Biochemist: The target is a DUF1257 domain-containing protein from Acidobacteriota.

Target sequence: MSKFEELRTVLADERFLVEALRELGYSPEVSNEGMSLYGYLGDERPEKAHIVIRRRQLDSASNDIGFARDEGGVYRALISEYDRGIGFNDAWLGRVAQTYKERQTMTVAKSKGYRFLGRQVVETPAGKKVQLRFAVR

Starting minibinder: EYIEFGPDDDDDDRIEEFEVSTEDLYEEIDRIYDLLDEDDDDNWKYLLIIGFEVEEKNVWITFELRRIEQ

Computed backbone of the complex, before any changes:
């Protein structure tokens, strides 16, 4: 039976977090009241989250993945040791966060009337960098 | 302090990198808007580039604003 670990994030907006998870190919469940997570045996766990990726969307031996809002309105991720070991790790959370920030940026830029010119992936010595480019007046 | 878009303001402004919360992102985009030259005609005078680099679970966001010369 794998243990859930809590991982802090800087993500506070439910809309952009849900949009990011959907863009990455998941169908998260959302509840303001919170939902129990389930383990890979179908066992109800004591951990609760407001956004849940049910284990059937993951690996065959996966547990649910949850995002729980703290008192400050910021989400922490609840990810089992097993799921962290198969790739739902800090790098995966980084992809969620980047997608979140891209969606947020597009929304804010649109509200300011910026004209989107394109998204590019640029190779740098440190790795890949995503760029959103806008014409502004 | 005001977040810089670059090391000086001669021809362009540039932010090298920083970690951004949701609130800070909105504030930074608002500050970019305030830097725009409102006296220009309605031509698109600026290129804004927002960059994203991931290190583990951290996302580094950079802002680069350049005036496009005619």
């Amino acid at each position: 039976m794998s243990k859930f670990e809590e991982l802090r994030t800087v993500l506070a907006d439910e809309r952009f977090l849900v949009e990011a998870l959907r863009e990455l190919g998941y169908s998260p469940e959302v509840s303001n009241e919170g939902m129990s997570l389930y383990g890979y045996l179908g066992d109800e766990r004591p951990e609760k989250a407001h956004i849940v990726i049910r284990r059937r969307q993951l690996d065959s031996a996966s547990n649910d993945i949850g995002f729980a809002r703290d008192e400050g309105g910021v989400y922490r991720a609840l990810i089992s040791e097993y799921d962290r070991g198969i790739g739902f790790n800090d790098a995966w959370l980084g992809r969620v966060a980047q997608t979140y920030k891209e969606r947020q940026t597009m929304t804010v830029a649109k509200s300011k009337g910026y004209r989107f010119l394109g998204r590019q992936v640029v190779e740098t010595p440190a790795g890949k960098k995503v760029q959103l480019r806008f014409a502004v007046r | 302090e005001y977040i810089e878009f670059g090391p000086d303001d001669d021809d362009d402004d540039r932010i090298e990198e920083f970690e951004v919360s949701t609130e800070d992102l909105y504030e930074e985009i608002d500050r970019i808007y305030d830097l725009l030259d409102e006296d220009d005609d309605d031509n698109w005078k600026y290129l804004l580039i927002i960059g994203f680099e991931v290190e583990e679970k951290n996302v580094w966001i950079t802002f680069e604003l350049r005036r496009i010369e005619q």

Structural biologist: Every structure here, and every gain, loss or lack of change, is computed rather than measured.

Biochemist: What do the binder mutations Ile49→Met, Gly51→Leu, Phe52→Tyr and Glu53→Tyr do?

Structural biologist: They are predicted to destabilize the complex greatly. The binder's first strand slips by one residue along its partner strand in the target. Leu51 takes over Phe52's backbone hydrogen bond to target Val130, Tyr52 ends up against target Lys129, and binder Tyr46 loses target Val136. The starting design remains the parent, the one we build on.

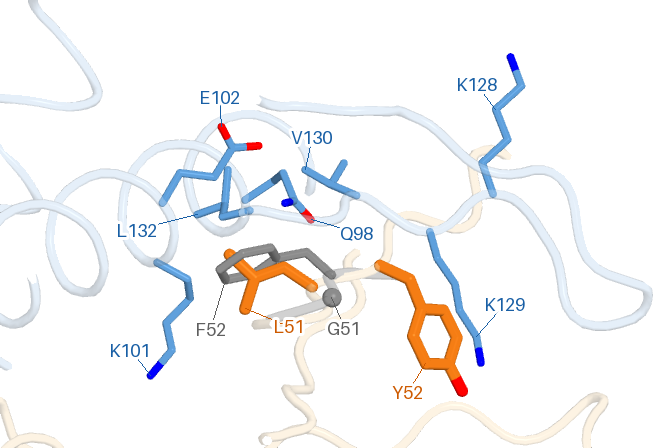
Phe52→Tyr and Gly51→Leu near target Gln98, Lys129 and Val130, with old side chains gray, new ones orange and target residues blue. Throughout, dashed lines are the polar contacts of just the one model drawn; some don't hold up in repeat predictions, and the text doesn't count them.

Biochemist: What about Ile29→Met, Ile32→Val, Leu48→Phe and Phe52→Leu?

Structural biologist: This set is predicted to diminish binding sharply, and no reliable pose emerges. In the parent, Phe52 lies between the target's helix and strand, touching Lys101, Thr105 and Leu132 there. Leucine may fill that space poorly, though the other mutations could be responsible.

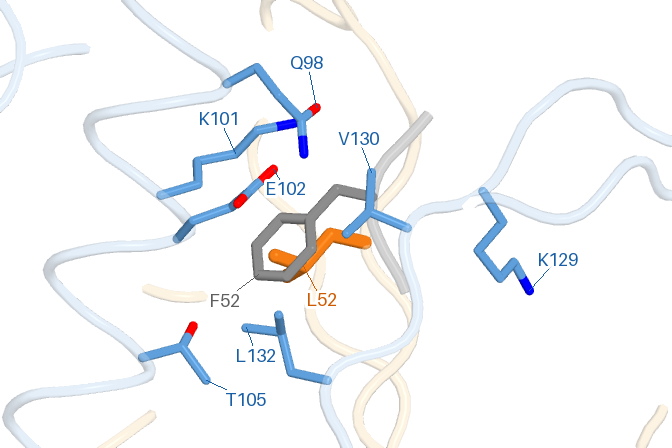
Phe52→Leu among target Lys101, Thr105 and Leu132.

Biochemist: And Ile50→Val alone?

Structural biologist: It is predicted to destabilize the complex severely, leaving the binder's placement uncertain. Ile50, on the first strand, rests against target Thr105 and Phe134. Valine is one carbon smaller and may leave a gap in this parent.

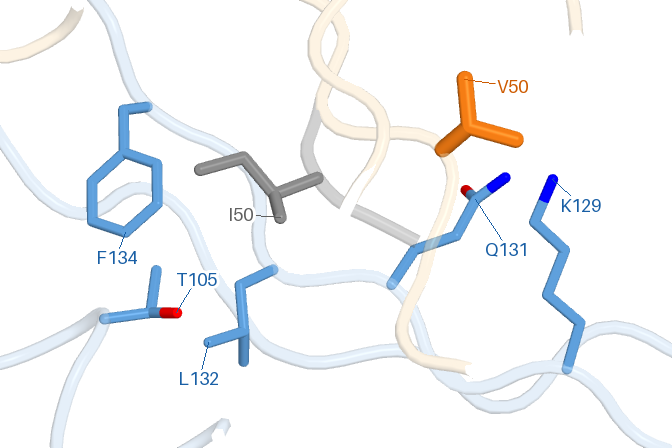
Ile50→Val, overlaid on the parent's pose, near target Thr105 and Phe134.

Biochemist: How does Glu19→Met fare?

Structural biologist: Predicted binding is greatly diminished, with no dependable pose. This binder loop residue has no lasting contact with the target, so the contacts don't explain the result.

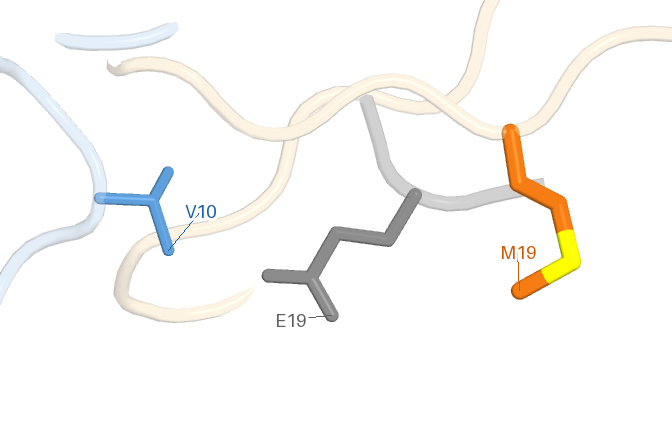
Glu19→Met, overlaid on the parent's pose, with target Val10.

Biochemist: Suppose we combine Leu25→Ile, Tyr33→Met, Ile50→Leu and Val54→Ala?

Structural biologist: Predicted stability is about the same, so the parent stays. On the binder helix, position 25 lets go of target Gln104 and Thr105, while Met33 reaches target Val136. Leu50 preserves the old strand contacts, and Ala54 still touches target Gly94. Gains and losses may cancel.

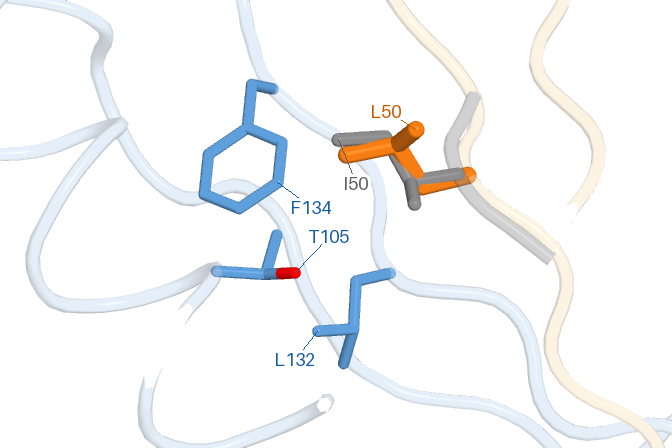
Ile50→Leu beside target Thr105, Leu132 and Phe134.

Biochemist: What happens with Tyr46→Leu?

Structural biologist: That is predicted to destabilize the complex strongly, and the binder cannot be placed reliably. Tyr46 begins the first strand, bonding to the backbone of target Val136 and lying against target Arg137. Its flat ring may support that arginine better than leucine can.

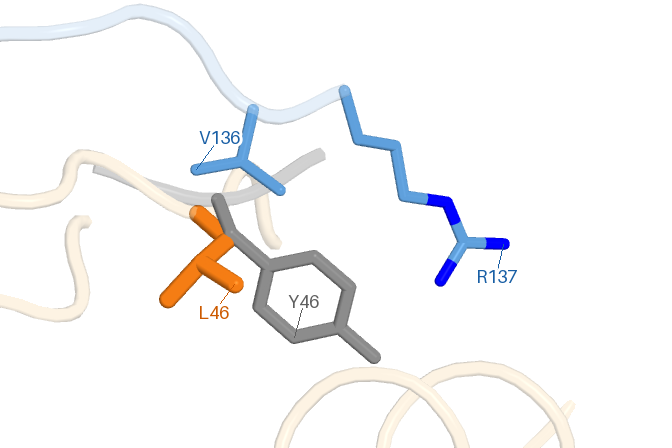
Tyr46→Leu beside target Val136 and Arg137.

Biochemist: And Thr62→Asp?

Structural biologist: It is predicted to diminish binding. On the binder's second strand, a hydrogen bond to target Lys129 becomes a salt bridge, but binder Trp44 loses target Arg115, Ala135 and Val136. The new charge pair may not repay the cost of shedding water.

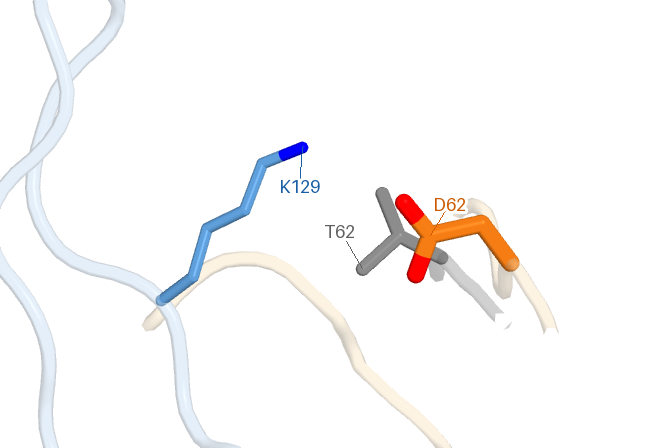
Thr62→Asp with target Lys129.

Biochemist: What of Ile29→Met, Asp30→Ser, Leu48→Gln and Ile61→Val?

Structural biologist: Together they are predicted to destabilize the complex greatly, with no trustworthy pose. Serine cannot keep Asp30's salt bridge to target Lys112, and glutamine puts a polar amide where Leu48 meets target Tyr114 and Val136. Either could contribute.

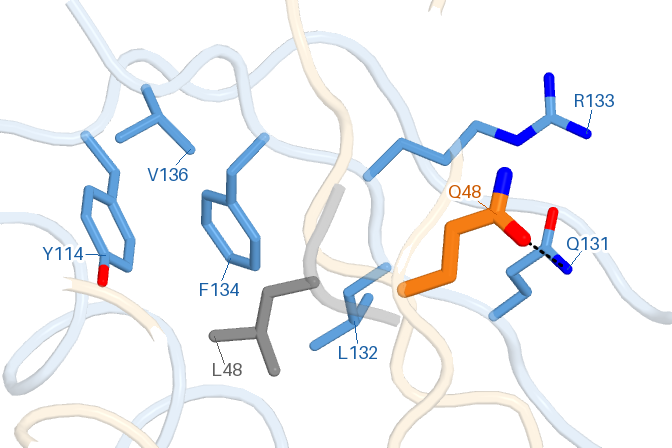
Leu48→Gln near target Tyr114, Phe134 and Val136.

Biochemist: How about Leu36→Ala, Tyr46→Leu, Phe52→Tyr and Glu56→Asp?

Structural biologist: These are predicted to diminish binding steeply. The strands stay paired, and Tyr52 hydrogen-bonds to target Thr105. However, the small Ala36 loses target Val136 and Arg137, and Leu46 no longer nestles against that valine. Thinner packing there is a plausible cause, since Tyr46→Leu also fares badly alone.

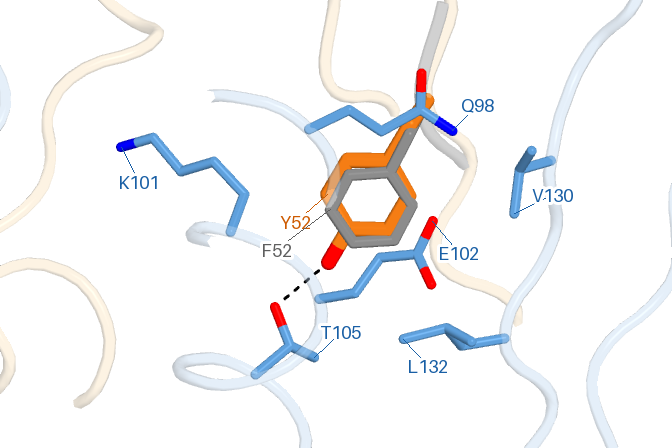
Phe52→Tyr among target Gln98, Thr105 and Val130.

Biochemist: What does Glu56→Arg do?

Structural biologist: Predicted binding is essentially unchanged, and the mutation is not kept. This binder loop position swaps a like-charge encounter with target Asp90 for a salt bridge. Water may screen both interactions enough that neither matters much.

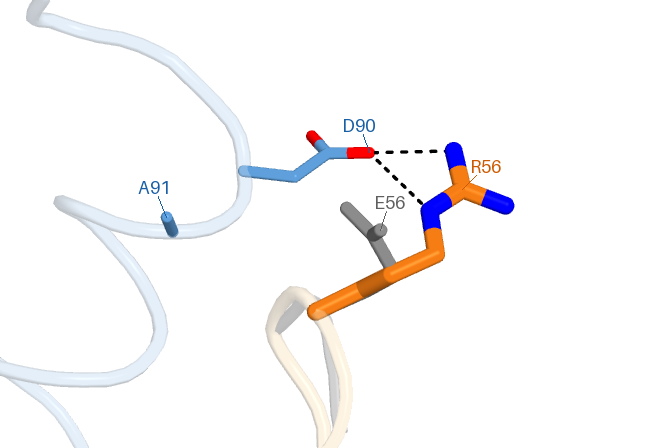
Glu56→Arg near target Asp90 and Ala91.

Biochemist: And Leu36→Val?

Structural biologist: It is predicted to stabilize the complex, and this design becomes the parent. Val36, on the helix, retains contact with target Val136 and Arg137 and adds a backbone hydrogen bond to the arginine. Binder Asp39 gains a salt bridge to it, and binder Tyr46 a backbone bond, although binder Trp44 loses its packing. The shorter side chain may let the neighboring loop close around the target's terminal residue.

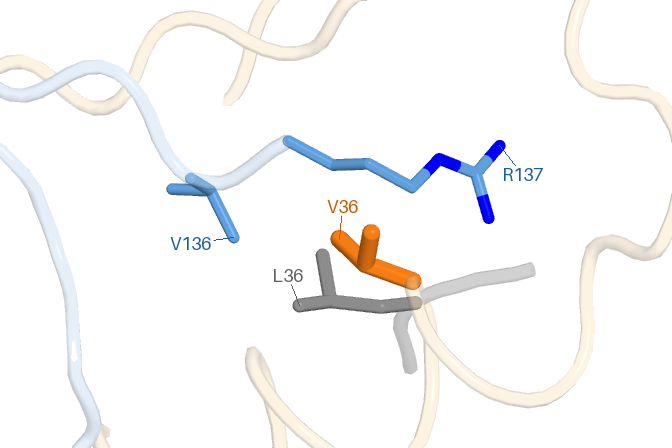
Leu36→Val beside target Val136 and Arg137.

Biochemist: What about Lys45→Arg, Leu47→Pro, Leu48→Lys and Phe52→Ile?

Structural biologist: The prediction is a greatly destabilized complex with no clear pose. Proline tends to disrupt strands, lysine brings charge to the nonpolar patch at target Tyr114 and Val136, and position 52 loses its ring. Their effects cannot be separated here.

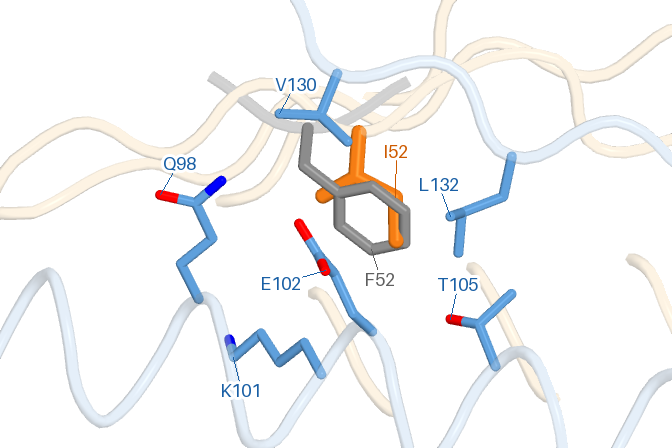
Phe52→Ile among target Lys101, Thr105 and Leu132.

Biochemist: And Leu25→Val, Trp44→Gln, Ile50→Val and Lys57→Asn?

Structural biologist: This combination is predicted to boost binding, and all four pass into the new parent. Val25 keeps target Gln104 and Thr105 and adds target Val108. Gln44 makes a backbone hydrogen bond to target Arg137, which tryptophan only grazes. Val50 holds isoleucine's contacts, while Asn57 gives up lysine's hydrogen bonds but still touches target Asp90. Ile50→Val alone fares badly in the starting design, so its effect seems to depend on context, and no single mutation can take the credit.

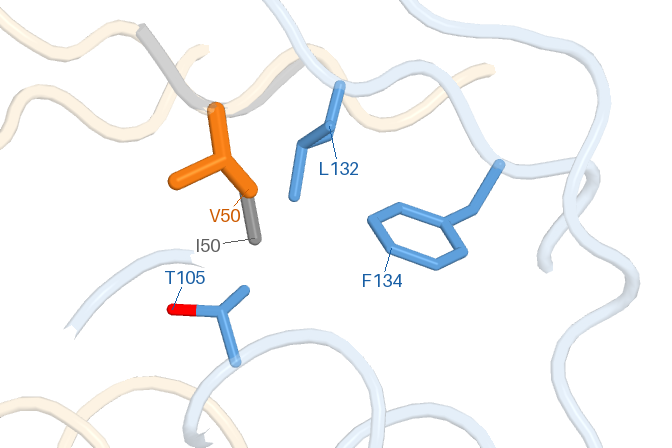
Ile50→Val beside target Thr105, Leu132 and Phe134.

Biochemist: What comes of Asp41→Gly, Leu48→Phe, Ile49→Asn and Glu56→Arg?

Structural biologist: They are predicted to diminish binding greatly. Phe48 keeps leucine's partners and Arg56 pairs with target Asp90, but Asn49 loses the packing against target Gln131 and Arg133. Binder Val50 also parts from target Phe134. Asparagine suits strands less well than isoleucine, which may loosen this stretch.

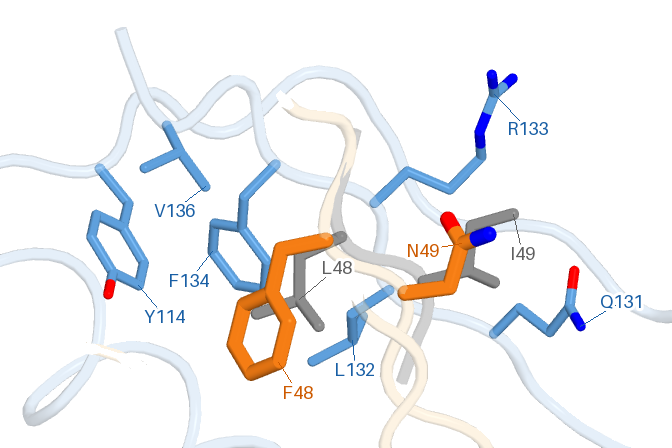
Leu48→Phe and Ile49→Asn near target Tyr114, Gln131, Arg133 and Phe134.

Biochemist: How does Val54→Ile compare?

Structural biologist: Predicted stability holds level, so valine stays. The larger side chain adds target Arg95 to its contacts with target Gly94 and Gln98, but extra bulk at this end of the strand seems to bring little.

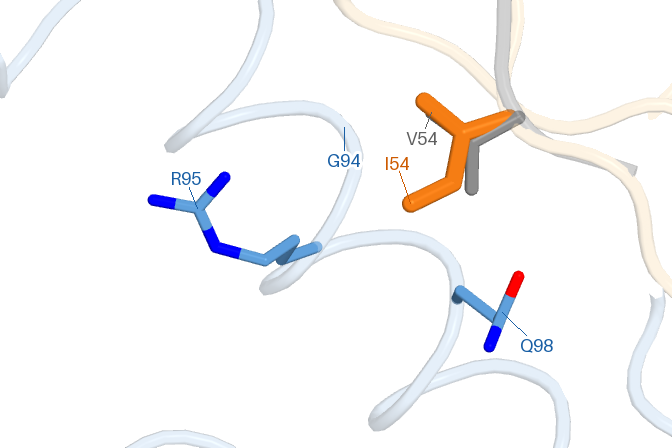
Val54→Ile against target Gly94, Arg95 and Gln98.

Biochemist: And Val25→Ala, Asp39→Ala, Leu48→Ile and Glu53→Gly?

Structural biologist: That set is predicted to destabilize the complex badly. Ala25 no longer reaches the target helix, and Ile48 keeps its backbone bond to target Phe134 but stops packing against it. The salt bridges from Asp39 to target Arg137 and from Glu53 to target Lys129 also vanish. These losses may add up.

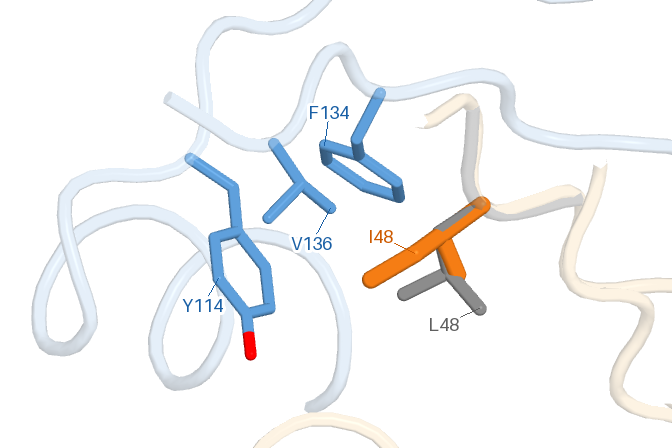
Leu48→Ile near target Tyr114, Phe134 and Val136.

Biochemist: What about Asp42→Glu, Glu53→Ile, Glu56→Asp and Thr62→Leu?

Structural biologist: No real change in binding is predicted, and the parent stands. Ile53 still lies against target Lys129 without the salt bridge, suggesting that this charge pair is dispensable. The other new side chains only brush the target.

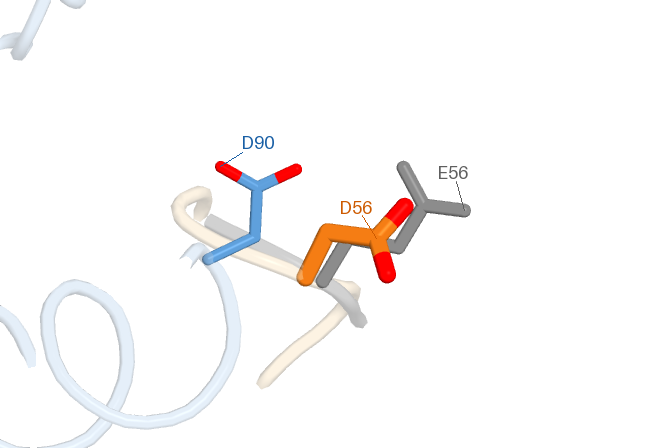
Glu56→Asp with target Asp90.

Biochemist: Suppose we make Ile29→Glu, Tyr33→Glu, Asp42→Glu and Leu48→Arg?

Structural biologist: Those are predicted to diminish binding drastically, leaving no credible pose. In the parent, Ile29, Tyr33 and Leu48 cover a surface that includes target Val108, Tyr114 and Phe134. Burying charges against it is probably costly.

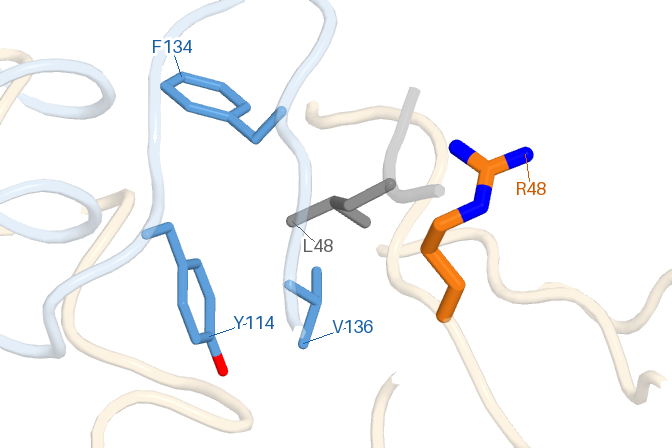
Leu48→Arg, overlaid on the parent's pose, near target Tyr114, Phe134 and Val136.

Biochemist: And Ser21→Asp, Val25→Gly, Glu56→Phe and Thr62→Gln?

Structural biologist: They are predicted to destabilize the complex heavily, and the pose is unresolved. Glycine removes the side chain that meets target Gln104, Thr105 and Val108, and may weaken the binder helix. That is a plausible cause, as the other positions make little contact in the parent.

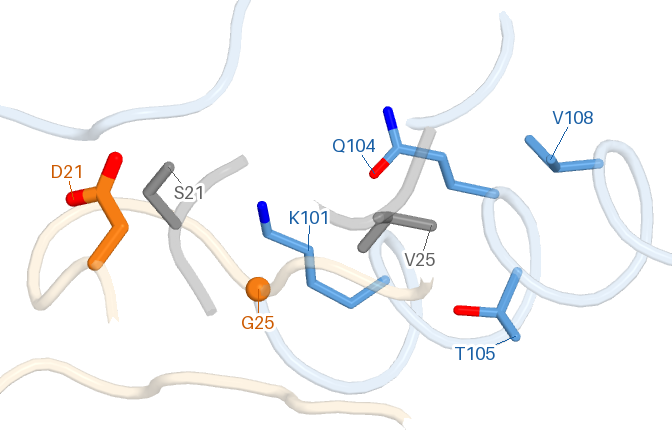
Val25→Gly and Ser21→Asp, overlaid on the parent's pose, near target Lys101, Gln104, Thr105 and Val108.

Biochemist: Which design comes out best overall?

Structural biologist: The one carrying Leu25→Val, Leu36→Val, Trp44→Gln, Ile50→Val and Lys57→Asn. Together these are predicted to boost binding over the start, with a confidently modelled interface.

Its sequence: EYIEFGPDDDDDDRIEEFEVSTEDVYEEIDRIYDLVDEDDDDNQKYLLIVGFEVEENNVWITFELRRIEQ

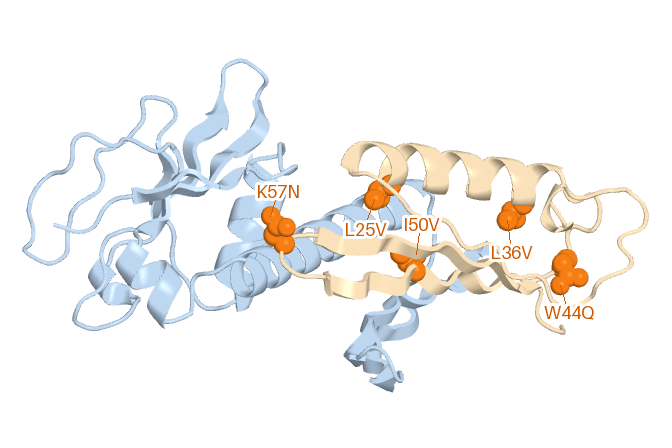
The whole final complex, with the target pale blue, the binder pale orange and side chains that differ from the start as orange spheres.

Biochemist: So what does this target want from a binder?

Structural biologist: The predictions favor a binder strand whose positions 46, 48, 50 and 52 pair with the backbone of target Val136, Phe134, Leu132 and Val130. The preferred side chains are tyrosine at 46, leucine at 48, isoleucine at 49, a branched nonpolar residue suited to its neighbors at 50, and phenylalanine at 52.

On the binder helix, they favor nonpolar residues at 25 and 29 against target Val108, with Asp30 near target Lys112. Valine at 36 appears to help the following loop, including Asp39, engage target Arg137.

They argue against proline in the pairing strand, polar or charged residues at 48, and cutting position 25 down to alanine or glycine, though these warnings come from combined mutations. Added salt bridges to target Asp90 or Lys129 bring no predicted gain.